Designing a minibinder against a Sphingobacterium DUF4442 protein

The target is a DUF4442 domain-containing protein from Sphingobacterium: MLTLRPNILKWILRSYPPFLFQRIWIQKILPDYSGADVKIFRSLFNINGNRTIFGGTIFAATDPLHPLLIDQIFKAKGYKKTVVWVKSARIEYKKPGDGNLYISIRISQEDISDALRSIQNEGKIVKIFTIEIYDKHRNLCAVSNNEIYIRNLLHESQQTPSPKEINTSEININSIN

The starting design is a 63-residue minibinder: SEDLLDRLLEFFRDADDFTRERAAAVARGRSNPDRVVVELMDPGRSRRLFNMWVEILEDLAES

The predicted pose of the binder on its target:
């Protein structure tokens, strides 16, 4: 995915049909991609029989956030060929979503630095990020723990080995031809 | 335009399938409403679906 301006990424996500039809709305993406604010509107299309927001809608809202933000952070730092996706996720529902819900993602500079060091040294890392979902009264309604896989496809440990000497066994194989 | 229509139909089919599968996974995890745990078993699927949407938007911008 190309490097995108935060406002462009925001509108791509706002128009993204799984978000649009489930009433998941990106309020803000930070200029440095270290965070995003997301609102889930309670609506007739995303409530259960108890008039609370479906757990599947809440789960859908958390899924793409860290991968997209981290991908843009790494591309801005020169890592053009990165893979970032959710490896696994676990969500606990604490309180029914009987009103609008709010998500605030903030990726700490420590976490960014840790990931950059691992990508530089080992070409990959798996990190767990916690996402908390609140109602308008600041009650915790759900917690998701998303295991994020990050890999630099161009890292030396994952690339062609150091130039090897041409050895006579390879030449002998070629001379049979 | 025919290629774009085909991509749109594929996207909405995949989006619907993924949404239904997620709903089923949440339903299975909610057997205990106080402690619902759901795990994704196909890592990267969500990202591929989003990338399909980006490709559709790029095609629209070029037409």
């Amino acid at each position: 995915m190309l490097t995108l301006r935060p406002n462009i990424l925001k509108w791509i996500l706002r128009s993204y049909p799984p978000f649009l039809f489930q009433r998941i709305w990106i309020q803000k993406i930070l200029p440095d991609y270290s965070g995003a604010d997301v609102k889930i509107f309670r609506s007739l299309f995303n409530i259960n029989g108890n008039r609370t927001i479906f757990g599947g809608t809440i789960f859908a809202a958390t899924d793409p956030l860290h991968p997209l933000l981290i991908d843009q952070i790494f591309k801005a730092k020169g890592y053009k060929k990165t893979v970032v996706w959710v490896k696994s996720a676990r969500i606990e529902y604490k309180k029914p979503g009987d009103g609008n819900l709010y998500i605030s993602i903030r990726i700490s500079q420590e976490d960014i630095s840790d990931a950059l060091r691992s990508i530089q040294n080992e070409g990959k890392i798996v990190k767990i990020f916690t996402i908390e979902i609140y109602d308008k009264h600041r009650n915790l309604c759900a917690v998701s723990n998303n295991e994020i896989y990050i890999r630099n496809l161009l890292h030396e440990s994952q690339q062609t080995p150091s130039p090897k000497e041409i050895n006579t066994s390879e030449i002998n194989i070629n001379s049979i031809n | 335009s025919e290629d774009l229509l085909d991509r749109l139909l594929e996207f909405f089919r995949d989006a619907d399938d993924f949404t239904r599968e997620r709903a089923a996974a949440v339903a299975r995890g909610r057997s205990n409403p106080d402690r619902v745990v759901v795990e994704l078993m196909d890592p990267g699927r969500s990202r591929r679906l989003f990338n399909m949407w980006v490709e559709i938007l790029e095609d629209l911008a070029e037409s």

Every structure and every verdict on binding here comes from computation, not from experiment.

The binder meets the target with two helices and a strand. On the first helix, F11 and F12 rest against target P17, and R22 forms a salt bridge with target D63. The strand lies along target R90, I91 and Y93. On the second helix, R47 pairs with target D71, while F50 and W53 cover a largely hydrophobic patch around target Y16. Each design below edits the parent, meaning the best binder so far, and is compared with it.

1. L40P changes a loop leucine that rests on target F59 and V86. The design is expected to be a stronger binder and becomes the parent. The proline has no lasting target contact, but binder D42 and P43 now bond to target K164, perhaps because a stiffer loop positions them.

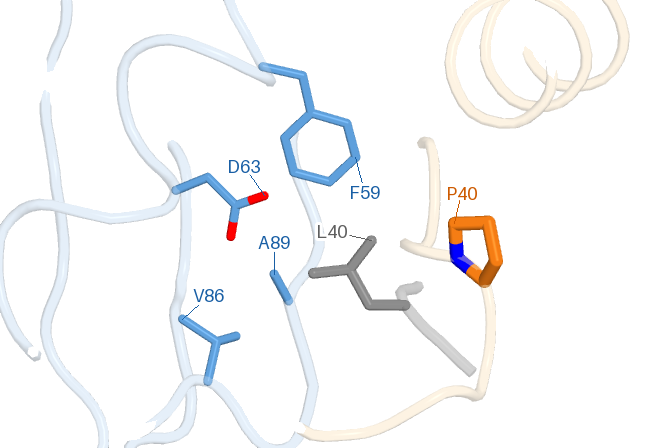
L40P near target F59 and V86, with the old side chain gray, the new one orange and target residues blue. These views use one predicted model apiece and draw its polar contacts as dashes; the discussion ignores those that don't recur across predictions.

2. V38I enlarges a strand valine that grazes target F59, A89 and R90. The edit is expected to make little difference, and the parent stays. Isoleucine settles against target F59, apparently to no real advantage.

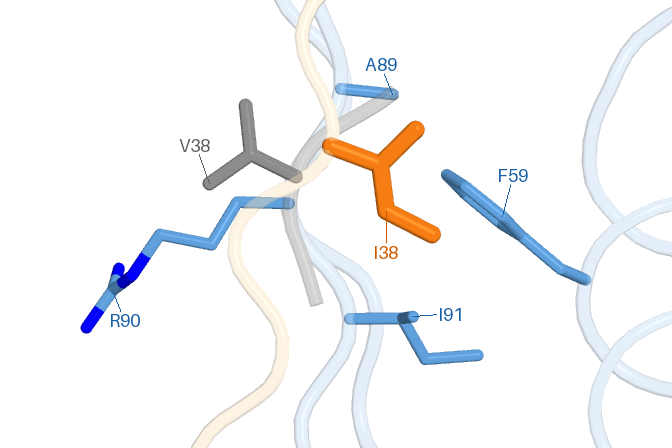
V38I beside target F59, A89, R90 and I91.

3. F12W+V36I+E39A alters residues touching target P17, target R90 and E92, and target F59 and A89, respectively. Together the edits are expected to hurt. Tryptophan adds target F21, but the other two positions loosen, losing a backbone hydrogen bond to target A89, and the links to target K164 disappear. These losses probably outweigh the gain.

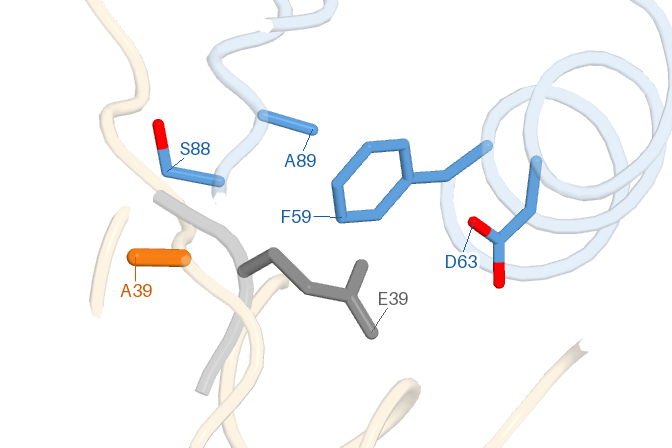
E39A with target F59, D63, S88 and A89.

4. D34N+L49F changes a loop aspartate that skims target E92 and a second-helix leucine that skims target Y16 and P18. This design is expected to be a much weaker binder. Phenylalanine packs against both of those residues, but the binder shifts, and its first helix loses target G55 and G56. The repositioning may be the cost, though neither edit is isolated.

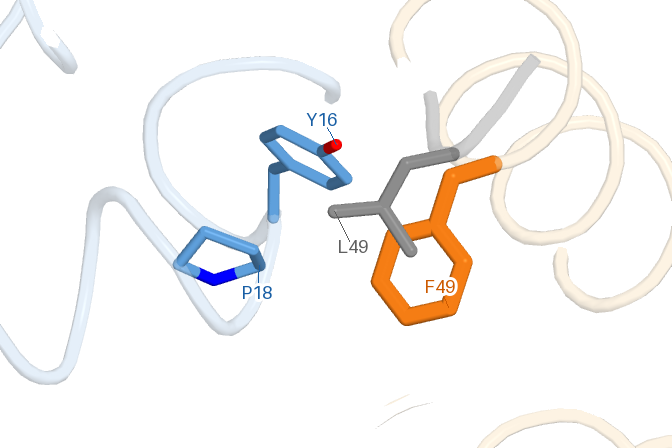
L49F next to target Y16 and P18.

5. F11I+R47Q replaces a ring lying on target Y16, P17 and P18 and the arginine paired with target D71. The pair is expected to hurt badly. Isoleucine keeps only target P18, neutral glutamine cannot form the salt bridge, and the binder moves. Two anchors have probably been weakened at once.

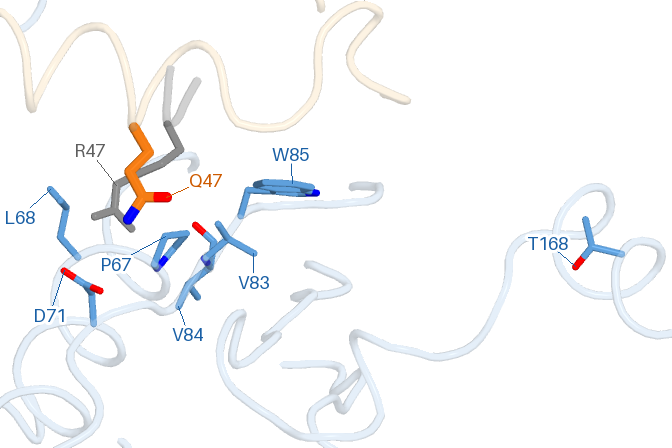
R47Q among target L68, D71, V84 and W85.

6. T19I swaps a first-helix threonine in light contact with target Q22. A much weaker binder is expected. Isoleucine reaches target P18, but binder R22 loses target G56 and A60, and binder D42 loses its salt bridge. The extra bulk may disturb how the helix sits.

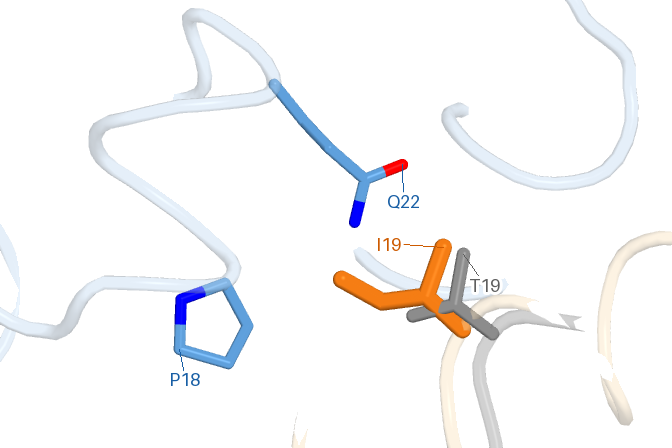
T19I near target P18 and Q22.

7. D34L+S46V+L57K changes the aspartate near target E92, a serine hydrogen-bonded to target D63 and a leucine against target I12 and I176. The combination is expected to hurt greatly. No reliable placement emerges, so contacts cannot explain it. Removing a polar partner from an aspartate and putting charge on a hydrophobic surface are both plausible costs.

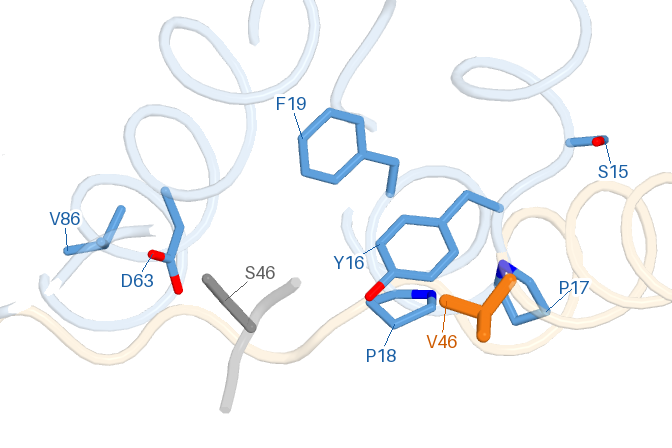
S46V, overlaid on the parent's pose, near target Y16, P18 and D63.

8. D34N+V37T+M41D alters two loop residues that brush target E92 and S88, plus a strand valine that touches target F59 and Y93 and bonds to the backbone of target I91. The result is expected to be a stronger binder and is the new parent. Binder N34 makes a backbone hydrogen bond with target Y93, and binder R35 pairs with target E92, while the threonine and new aspartate make little contact. The strand seems to slip into a better alignment, but no single edit can take the credit.

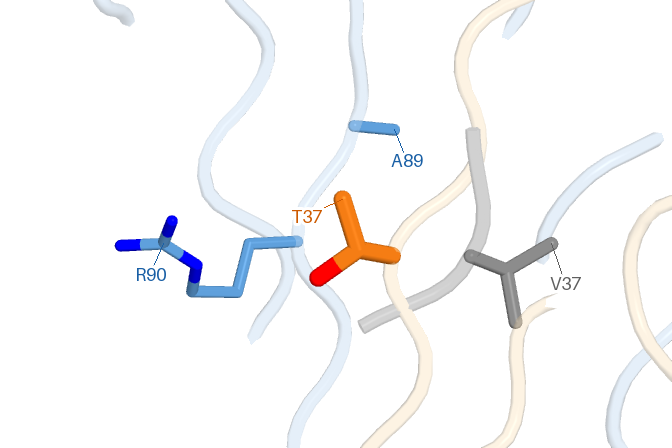
V37T near target A89 and R90, with the old binder overlaid on the new pose.

9. E58R reverses the charge of a second-helix residue resting on target I173. Expected binding is about unchanged, so the parent is kept. The arginine finds no steady partner, which suggests that charge matters little here.

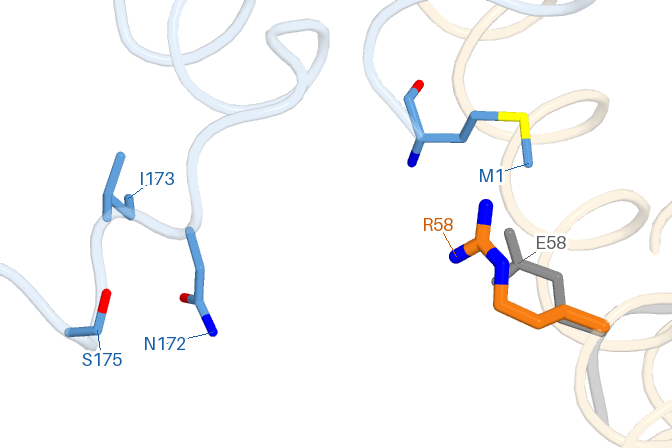
E58R with target N172, I173 and S175.

10. R30V shortens a loop arginine at the fringe of target R51 and Y93. The edit is expected to hurt. Valine only grazes target T52, and binder A15 loses target P18. These small changes do not clearly explain the result.

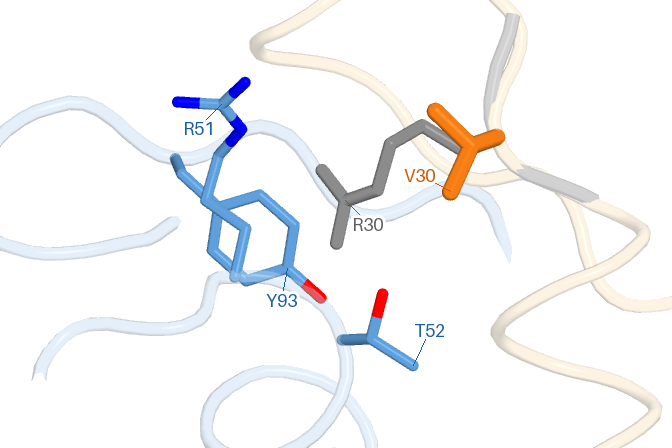
R30V near target R51, T52 and Y93.

11. R22V+V38W changes two residues on target F59, the first also paired with target D63. This design is expected to be a weaker binder. Both still touch target F59, but the salt bridge is gone and binder V26 loses its hold on that ring. Lost charge pairing or crowding by tryptophan could be responsible.

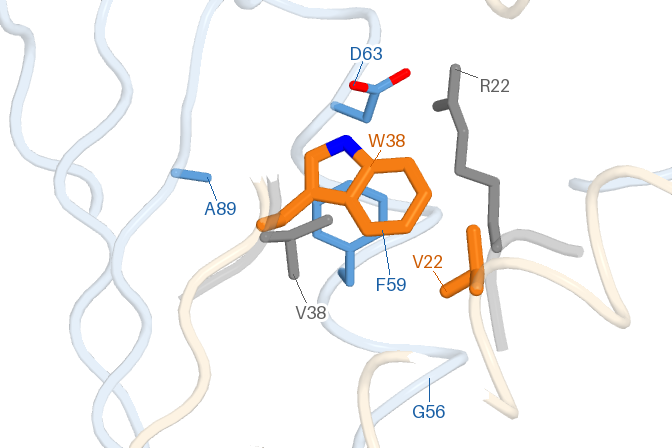
R22V+V38W around target F59, D63 and A89.

12. L49F+E58I replaces the leucine on target Y16 and the glutamate on target I173. The edits are expected to help, and both pass into the parent. Phenylalanine spans target Y16 and P18, the first helix gains packing on target P18 and F21, and isoleucine has no steady contact. Fuller hydrophobic cover may be the reason, although design 4 shows that L49F is no guarantee.

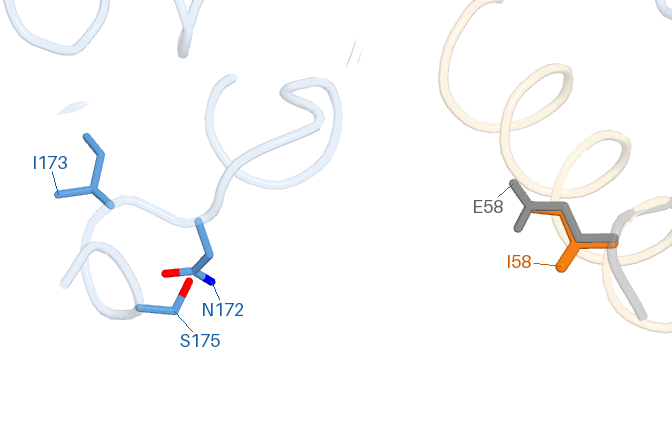
E58I with target N172, I173 and S175.

13. F50Y+L57V alters the ring nestled among target L9, I12, L13, Y16 and L68, and the leucine on target I12. A weaker binder is expected. Tyrosine loses target L9, and valine hardly reaches target I12. This nonpolar patch probably disfavors the added hydroxyl, the shorter side chain, or both.

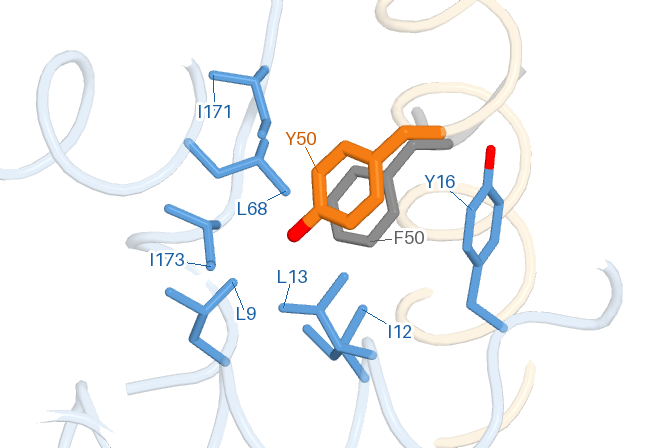
F50Y among target L9, I12, L13, Y16 and L68.

14. V38I+F49M changes the valine on target F59 and the ring on target Y16 and P18. The pair is expected neither to help nor to hurt, and is not kept. Isoleucine preserves the valine's contacts, while methionine only brushes target Y16. The ring at binder position 49 may therefore be dispensable.

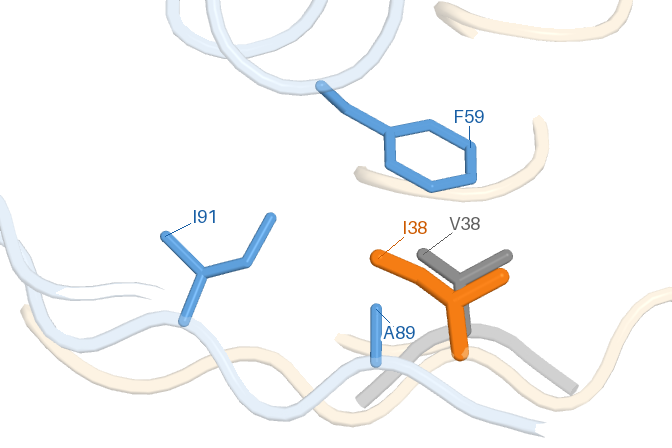
V38I beside target F59, A89 and I91.

15. F50L+L57R replaces the phenylalanine and leucine that share the patch around target I12. The design is expected to be a far weaker binder. Its position on the target is too uncertain for contacts to be read. Smaller size at one site and charge at the other plausibly spoil the hydrophobic fit.

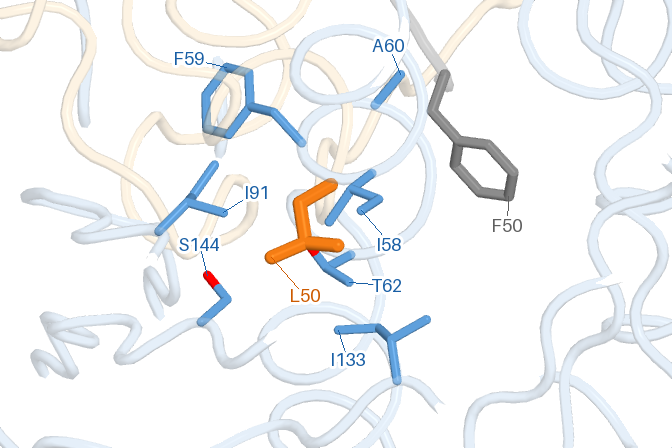
F50L, overlaid on the parent's pose, with target I58, F59 and I91.

16. D16F+R48V changes a first-helix aspartate that skims target F21 and an arginine that touches target N167 and hydrogen-bonds to target T168. These edits are expected to hurt severely. Phenylalanine gains no real packing, valine loses the hydrogen bond, and binder F50 loses its bond to target Y16. The second helix probably sits less securely.

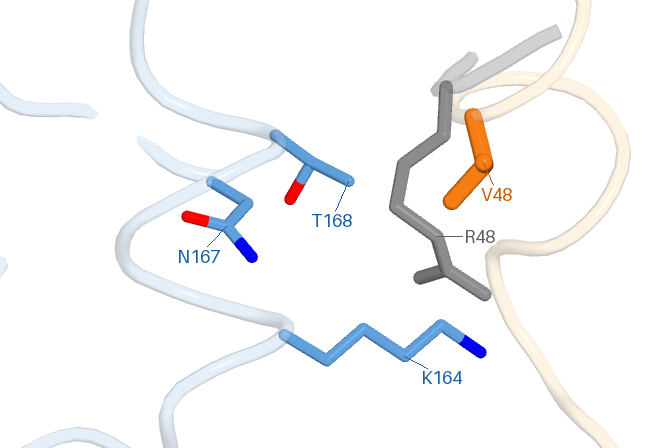
R48V near target K164, N167 and T168.

The best overall is design 12, which carries D34N+V37T+L40P+M41D+L49F+E58I and is expected to be a much stronger binder than the start, with a confidently modelled interface. Its sequence is: SEDLLDRLLEFFRDADDFTRERAAAVARGRSNPNRVTVEPDDPGRSRRFFNMWVEILIDLAES

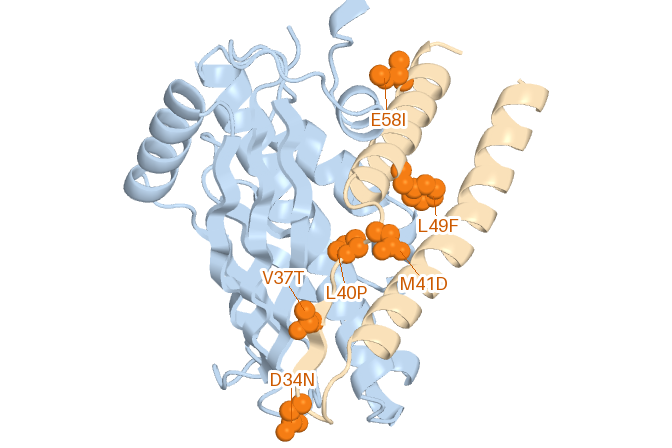
The final complex, with the target pale blue, the binder pale orange and side chains that differ from the start as orange spheres.

The predictions favor hydrophobic cover of the target from L9 to F21, supplied by aromatic rings at binder positions 11, 12, 50 and 53 and leucine at 57. They also favor polar partners: binder R22 and S46 for target D63, binder R47 for target D71, binder R35 for target E92 and binder R48 for target T168. Binder positions 34, 36 and 38 pair through the backbone with target Y93, I91 and A89, and proline suits the following loop at binder position 40.

On the binder, position 38 accepts valine or isoleucine, 49 appears to accept phenylalanine or methionine, and 58 is tolerant. The predictions disfavor isoleucine at 19 and valine at 30. On the evidence of combined edits, they also argue against removing the interface arginines, replacing F50 or putting a positive charge at 57.